# Mutating a minibinder against RidA

The target is the bacterial enamine deaminase RidA.

Target sequence: MKMKVAFCNGVGIDVSQIQRLVWISGQIAFDEKENFIGKGDIRTQTNQVLKNIKGVLEQLGGTMDNIVQVTVFVKEMGGLKDIHDVRLKYFKEPYPTSTLVEVKGFVHPDALIEINAMAAL

Starting minibinder sequence: HPKTKAEKAAEAELRKRAAKLVKYLDSKKLSDKEIEKEVLPLLKKAVELGIEDIRIRVILAKVFRDSPNQSLVVKIAQKYLIERRAAAQ

This is the structural model for those sequences.
């Protein structure tokens, strides 16, 4: 049984249906009070990161449905299932394009995941 | 740039109306078409109040942030505002 995925190979959008293009800086698992959330817990960190992205979109007039592309940076490849399970809570078809790569580390030493995104509103 | 007193009042009125709507929509099991019918009067009021299109979408996205209907409501708003702008040109 292959795992349900929350991405697709490509996204095309008719420019006439776009009012605003949005780039979202890489998010790590800080909450709104700037506390780091979910030390040692990739599932909790992924949820906080996606919650942060959702909040940025809301401030700019969009929702998670507007995301066309994400890049996912992970500390280790061992948590992919947990990351995908959480992503399925935030994304619906049509899914954004996605790149996931392992990196040596992040600005915050406890960060396990960082995600940036592009959206069309 | 800072909003005027009138702009703040108009947005507060939209927020108040939207807050009532989110409670209503979340208390029901409505189809997408039924939700659209409930949302359209709110959008017409927002335009009547003179609220900028982007601000209408921001307000709705934030008011509905914990609602299962957030994405649909914001999509309805976007469609309405785009179509209204196109018709006015």
């Amino acid at each position: 049984m292959k795992m349900k995925v929350a991405f697709c190979n490509g996204v095309g959008i008719d420019v006439s249906q776009i009012q605003r293009l949005v780039w979202i800086s890489g998010q790590i698992a800080f909450d709104e009070k700037e506390n780091f959330i979910g030390k040692g817990d990739i599932r909790t960190q992924t949820n906080q990161v996606l919650k942060n992205i959702k909040g940025v979109l809301e401030q700019l007039g969009g929702t998670m449905d507007n995301i066309v592309q994400v890049t996912v940076f992970v500390k280790e490849m061992g948590g992919l299932k947990d990351i995908h399970d959480v992503r399925l809570k935030y994304f619906k078809e049509p899914y954004p394009t996605s790149t996931l790569v392992e990196v040596k580390g992040f600005v915050h030493p406890d960060a396990l995941i960082e995600i940036n995104a592009m959206a069309a509103l | 740039h800072p909003k005027t007193k009138a702009e703040k009042a108009a947005e507060a009125e939209l927020r108040k109306r939207a807050a009532k709507l989110v409670k209503y929509l979340d208390s029901k099991k409505l189809s997408d078409k039924e939700i659209e019918k409930e949302v359209l009067p709110l959008l017409k009021k927002a335009v009547e109040l003179g609220i900028e299109d982007i601000r209408i979408r921001v307000i709705l996205a934030k008011v509905f942030r914990d609602s299962p209907n957030q994405s649909l409501v914001v999509k309805i708003a976007q469609k309405y505002l785009i179509e209204r702008r196109a018709a006015a040109q």

Every structure and effect described here is a prediction, and none comes from measurement.

## Variant 1: R65M

Note that R65M greatly weakens predicted affinity for the target. In the starting design, our first parent, R65 sits in a binder loop. It lies against target E58, forms a salt bridge with it, and makes a backbone hydrogen bond with target K54. Methionine is long but uncharged, and the variant has no reliable bound structure, which suggests that the polar end of arginine matters.

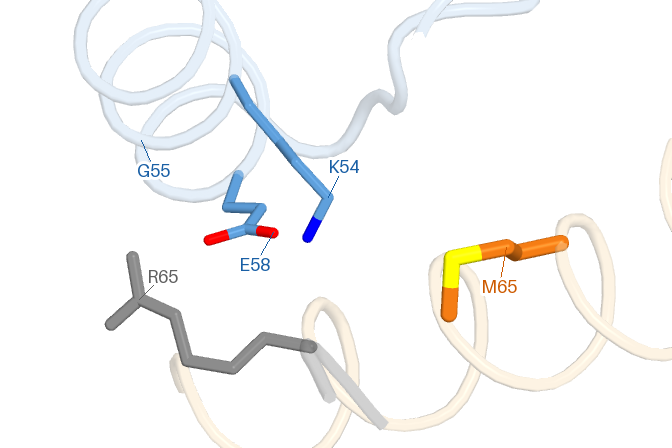
R65M is overlaid on the parent's pose near target K54, G55 and E58, with the old side chain gray, the new one orange and target residues blue. The close-ups each come from a single predicted structure, whose polar contacts are dashed; the discussion ignores those that don't recur across predictions.

## Variant 2: R65Y+Q70W

Predicted binding with R65Y+Q70W worsens sharply. In the parent, Q70 on helix 4 hydrogen-bonds to target K54 and E58 and rests against target T63, so both mutated residues serve the same charged patch. Aromatic rings probably suit it poorly, but the complex cannot be modelled with confidence, and neither mutation can be blamed alone.

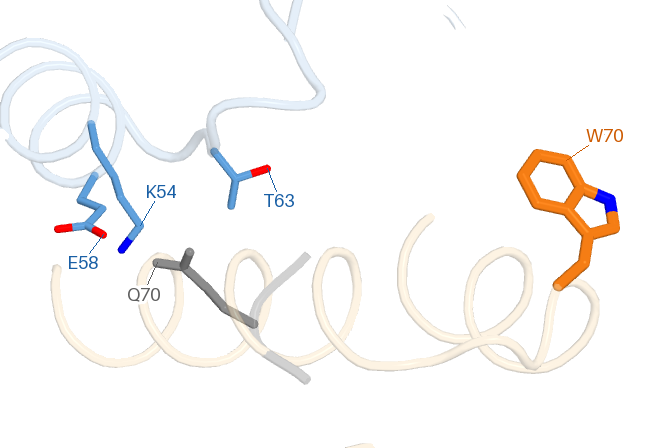
Q70W is overlaid on the parent's pose beside target K54, E58 and T63.

## Variant 3: Q78K

All told, the Q78K variant is predicted to bind the target more strongly. Q78, on binder helix 4, only grazes target Q17, Q19, N66 and L121. Lysine hydrogen-bonds to the backbone of target Q17 and packs against L121. Its length seems to allow both jobs, with the amine reaching the backbone while the hydrocarbon stem meets the leucine. This variant becomes the parent.

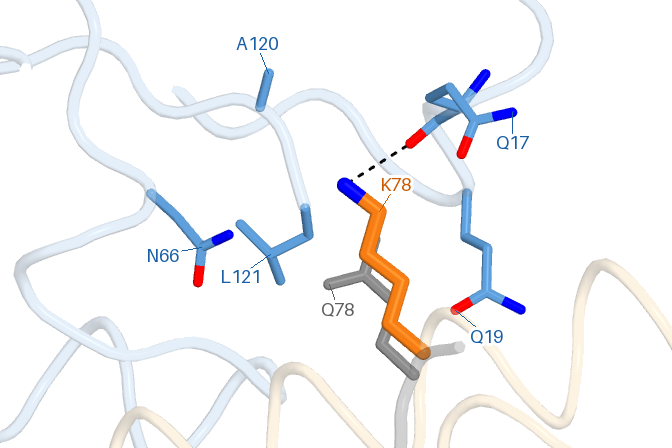
Q78K is shown with target Q17, Q19, N66, A120 and L121.

## Variant 4: I54F

I54F leaves predicted affinity about as it is. I54, on binder helix 3, leans on target R20. Phenylalanine keeps that contact and also reaches target L60, so an added hydrophobic contact need not bring a gain. The parent keeps I54.

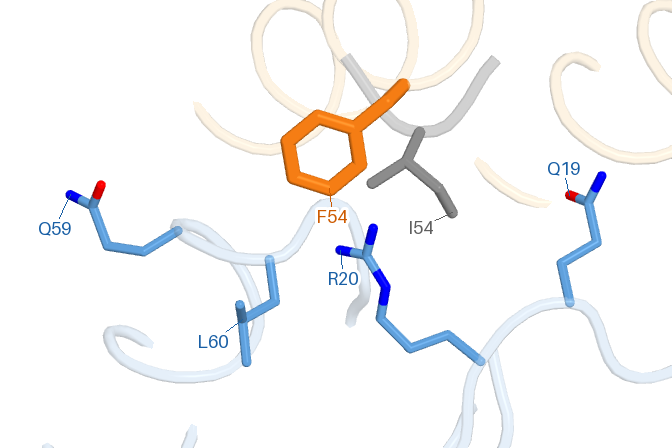
I54F is shown with target Q19, R20, Q59 and L60.

## Variant 5: A61K

Modelled binding with A61K becomes much worse. A61, on binder helix 3, sits against target E58. A lysine might seem a natural partner for that glutamate, yet the variant finds no dependable placement on the target. The likely reason is space: where a methyl group fits closely, a long charged chain may push the surfaces apart.

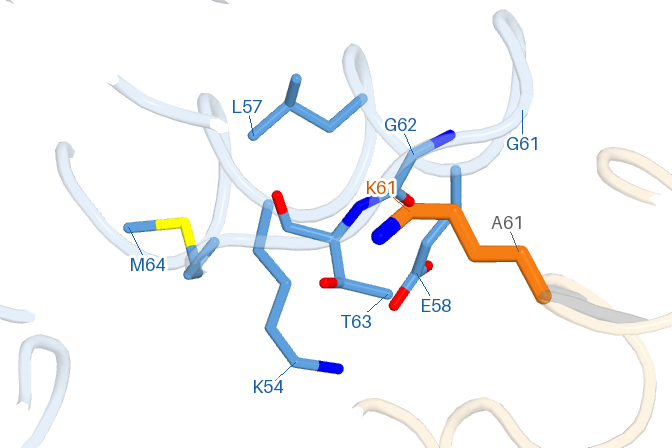
A61K is overlaid on the parent's pose among target K54, L57, E58, G61, G62, T63 and M64.

## Variant 6: I54G+R65Q

Overall, the I54G+R65Q variant is expected to bind more weakly. Glycine gives up the packing against target R20 and may loosen helix 3. Glutamine keeps the backbone hydrogen bond with target K54, but offers target E58 a neutral hydrogen bond in place of the salt bridge and packing. Nearby, binder A61 replaces R57 against target G61. Either mutation could account for the loss.

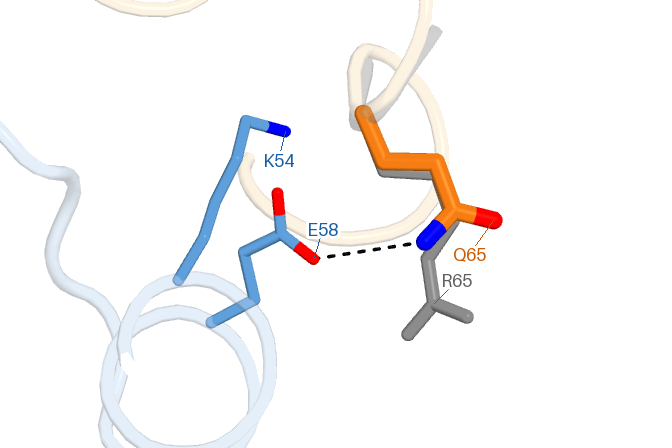
R65Q is shown with target K54 and E58.

## Variant 7: K78P

Note that K78P severely weakens computed affinity. Proline cannot reproduce the lysine's hydrogen bond to the backbone of target Q17, and has far less reach toward target L121. It also lacks the amide hydrogen that a helix relies on. Distortion of helix 4 is plausible, although there is no trustworthy complex to show it.

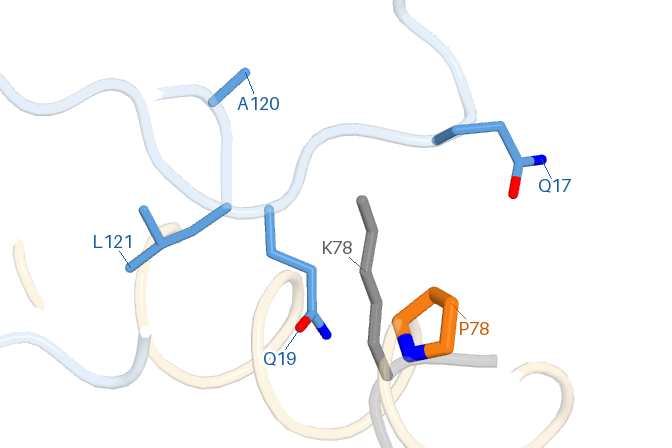
K78P is overlaid on the parent's pose near target Q17, Q19, A120 and L121.

## Variant 8: Q70L

Predicted binding with Q70L worsens. Leucine, similar in size to glutamine, still touches target T63, but cannot hydrogen-bond to target K54 and E58. A new contact between binder A61 and target G61 does not make up for this. We can infer that the amide of Q70 contributes something that shape alone does not.

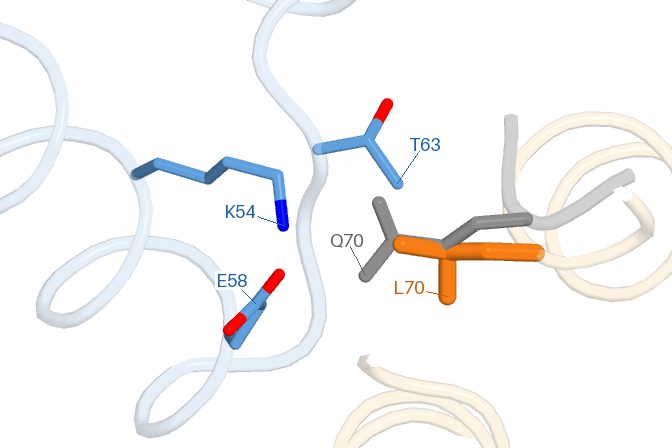
Q70L is shown with target K54, E58 and T63.

## Variant 9: R57Y

All told, the R57Y variant is predicted to bind far more weakly. From binder helix 3, R57 hydrogen-bonds to target Q19 and the backbone of target G61, while lying against G61 and L121. A rigid tyrosine ring probably cannot follow the path of this flexible side chain. The variant's bound position is too uncertain to assign new contacts.

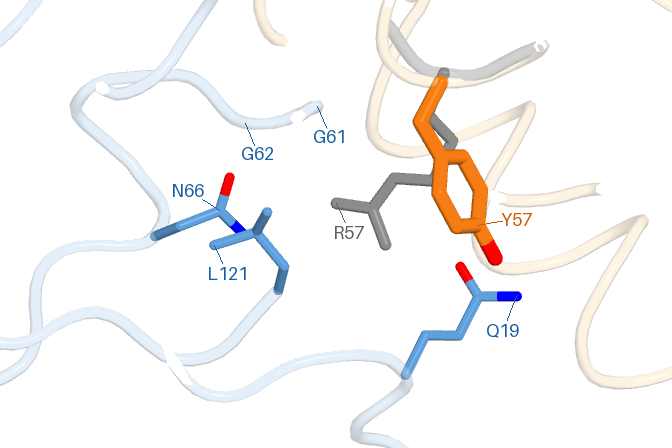
R57Y is overlaid on the parent's pose near target Q19, G61, G62, N66 and L121.

## Variant 10: K78E

K78E lowers predicted affinity for the target. Glutamate loses the hydrogen bond to the backbone of target Q17 and only brushes target L121, consistent with a site that wants a hydrogen-bond donor. The effects also spread: binder R57 loses its bond to the backbone of target G61 and its contact with L121, and binder R65 comes close to the like charge of target K54.

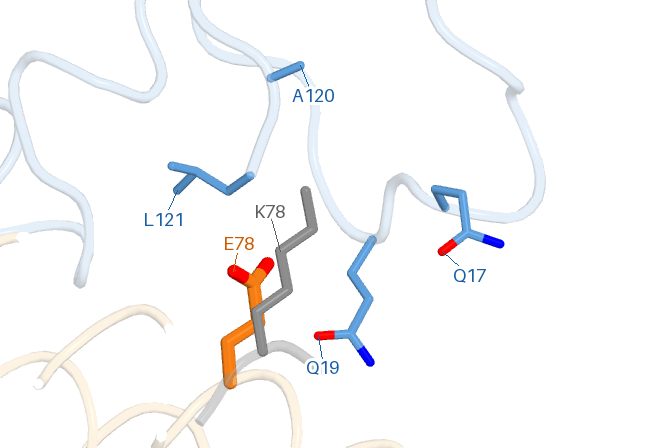
K78E is shown with target Q17, Q19, A120 and L121.

## Variant 11: K20A+K62I

Computed binding with K20A+K62I improves. In the parent, K62 on helix 3 hardly reaches target E58 and Q59, whereas isoleucine settles against E58. Even a charged residue has methylene groups that a nonpolar neighbor can cover. Binder position 20, on helix 1, has no lasting target contact before or after. K62I is thus the likelier cause, though it is not tested alone. Both mutations pass into the new parent.

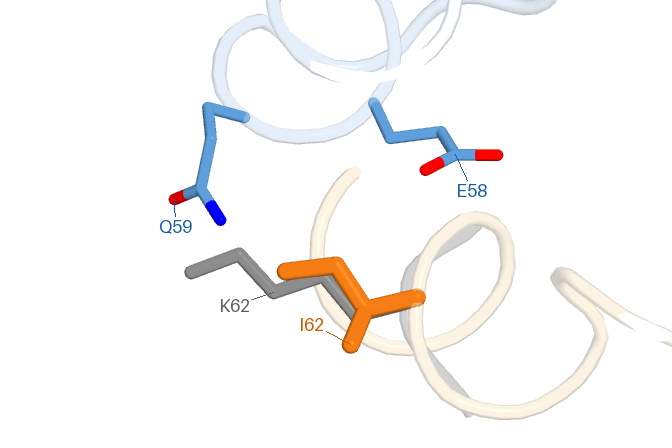
K62I is shown with target E58 and Q59.

## Variant 12: D53L+V74Y

Taken as a whole, the D53L+V74Y variant is expected to bind much more weakly. D53, on binder helix 3, just skims target Q19, and V74, on helix 4, rests on target T63. Tyrosine may be too bulky there, or leucine may suit the polar neighborhood of Q19 poorly. No convincing complex emerges, and the two effects cannot be separated.

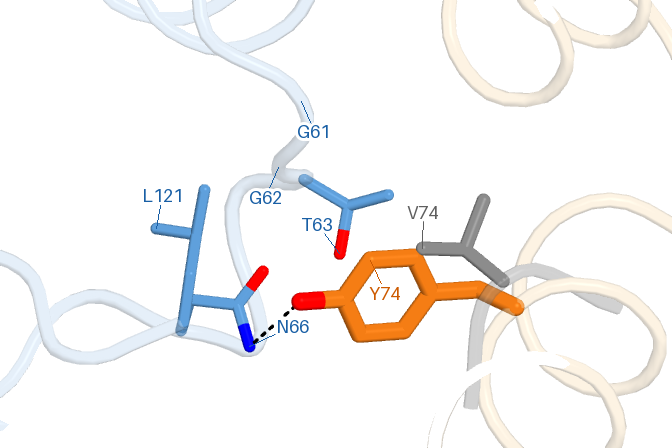
V74Y is shown with target G61, G62, T63, N66 and L121.

## Variant 13: R57K

Note that R57K leaves modelled affinity roughly unchanged. Lysine keeps the hydrogen bond to target Q19 and the packing against target G61, but loses the G61 backbone bond and the L121 contact. Elsewhere, binder S71 bonds to target T63 and binder K78 meets target Q19, while binder I62 and I82 release target E58 and Q17, respectively. Another long, positive donor appears adequate. The parent retains R57.

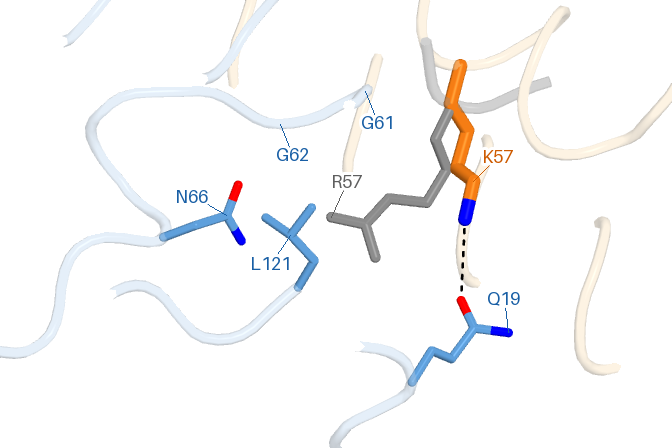
R57K is shown with target Q19, G61, G62, N66 and L121.

## Variant 14: K75I

Predicted binding with K75I declines. K75, on binder helix 4, forms a salt bridge with target D65, whereas isoleucine makes no persistent contact. Binder R57 also stops packing against target G61 and L121, and binder K78 leaves L121. The charge pair may therefore help seat this parent's other side chains.

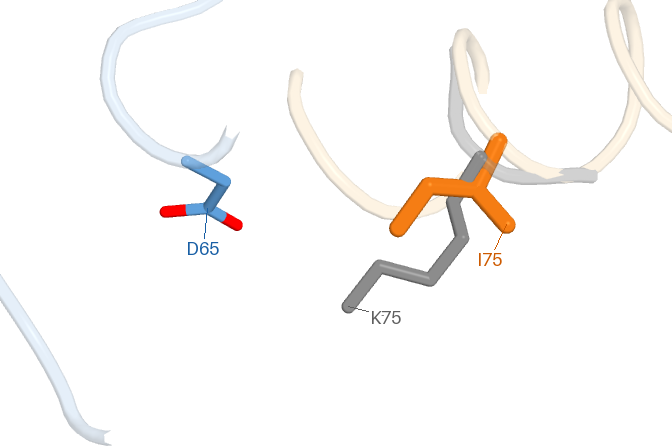
K75I is shown with target D65.

## Variant 15: R57V

In sum, the R57V variant is predicted to bind far more weakly. Valine still touches target G61, but loses the hydrogen bonds to target Q19 and the G61 backbone, along with the L121 contact. Along helix 3, binder I54, V58 and I62 lose their contacts with target R20, L60 and E58, respectively. Since lysine is tolerated while tyrosine and valine are not, position 57 seems to need a long, flexible chain with a positive tip.

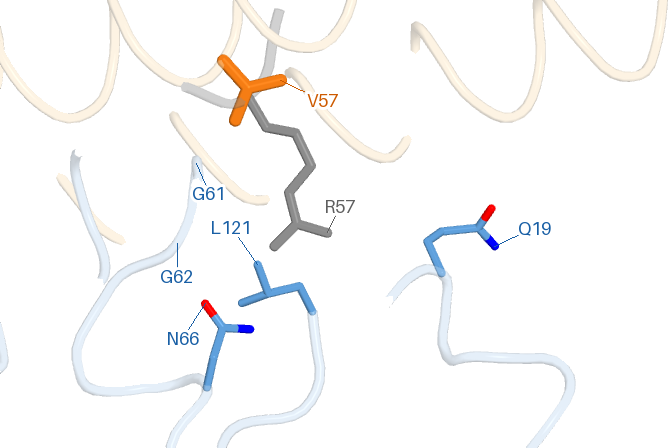
R57V is shown with target Q19, G61, G62, N66 and L121.

## Variant 16: I82S

I82S weakens computed affinity for the target. I82, on binder helix 4, covers target Q17 and Q19. Serine trades that packing for a hydrogen bond to Q19, and binder R57 no longer packs against target G61 and L121. A surface hydrogen bond must compete with water, so it probably repays little of the lost coverage.

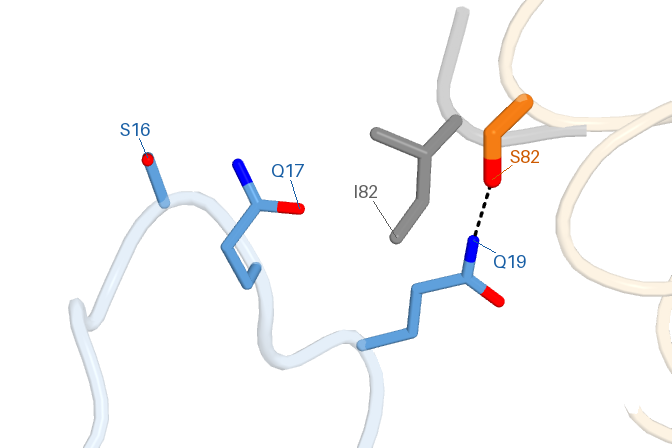
I82S is shown with target S16, Q17 and Q19.

## Variant 17: R65M

Predicted binding with R65M, now in a parent carrying K20A+K62I+Q78K, again worsens greatly. Binder R65 still makes its salt bridge to target E58 and its backbone hydrogen bond with target K54, and methionine again yields no reliable complex. The gains elsewhere apparently cannot stand in for this polar anchor.

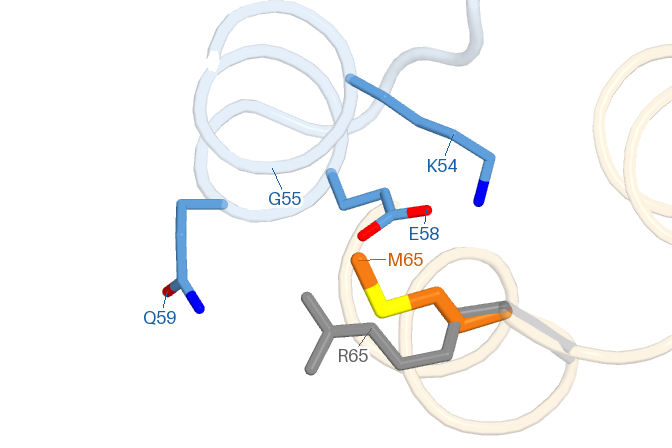
R65M is overlaid on the parent's pose near target K54, G55, E58 and Q59.

## Variant 18: V74M

All told, the V74M variant is predicted to bind more strongly. Methionine rests on target T63, as valine does. Elsewhere, binder D53 gains a hydrogen bond to target Q19 and binder I54 packs against that glutamine, while binder R65 loses its packing against target E58 but keeps the salt bridge. A flexible, unbranched side chain may let the helices settle differently, though the local contact does not explain the gain. V74M is kept.

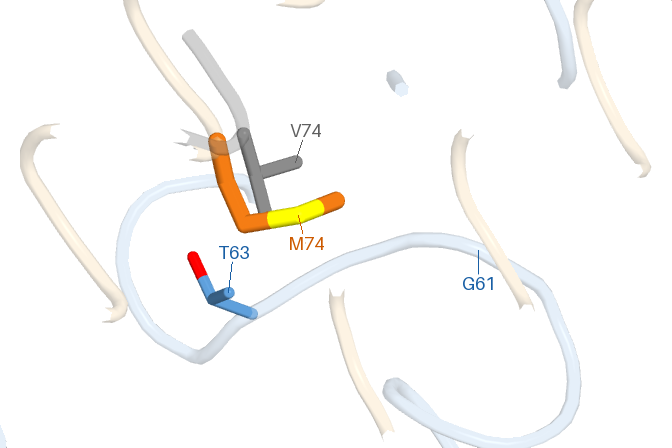
V74M is shown with target G61 and T63.

## The final design

The best design is K20A+K62I+V74M+Q78K, and its predicted binding is far better than that of the starting design.

Final sequence: HPKTKAEKAAEAELRKRAAALVKYLDSKKLSDKEIEKEVLPLLKKAVELGIEDIRIRVILAIVFRDSPNQSLVMKIAKKYLIERRAAAQ

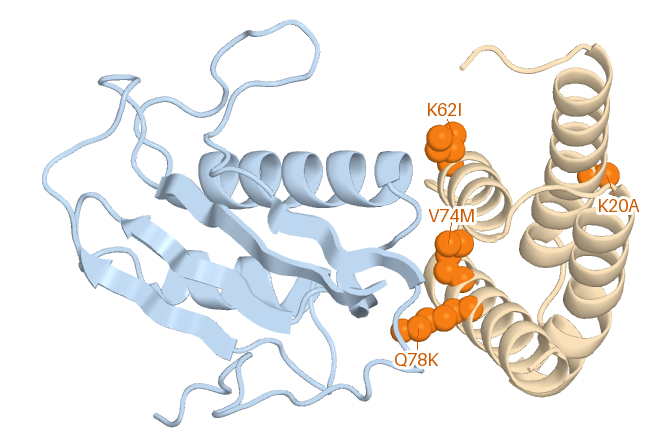
The whole final complex is shown with the target pale blue, the binder pale orange and the side chains that differ from the start as orange spheres.

## What this target wants from a binder

The predictions favor an interface built from binder helices 3 and 4 and the loop between them, anchored by long polar side chains. They favor arginine or lysine at 57 for target Q19 and G61, arginine at 65 and glutamine at 70 for target K54 and E58, and lysine at 78 for the backbone of target Q17. Lysine is also preferred to isoleucine at 75, although its salt bridge to target D65 is not among the final design's contacts.

Around these anchors, the predictions favor nonpolar binder residues of suitable size: alanine at 61 against target E58, methionine at 74 on target T63, and isoleucine at 82 over target Q17 and Q19. Isoleucine at 62 probably helps, and position 54 accepts isoleucine or phenylalanine.

They argue against removing the polar ends at binder positions 65, 70 and 75, and against valine or tyrosine at 57, lysine at 61, proline or glutamate at 78, and serine at 82. Aromatic rings at 65, 70 and 74 are suspect too, though that evidence comes only from paired mutations.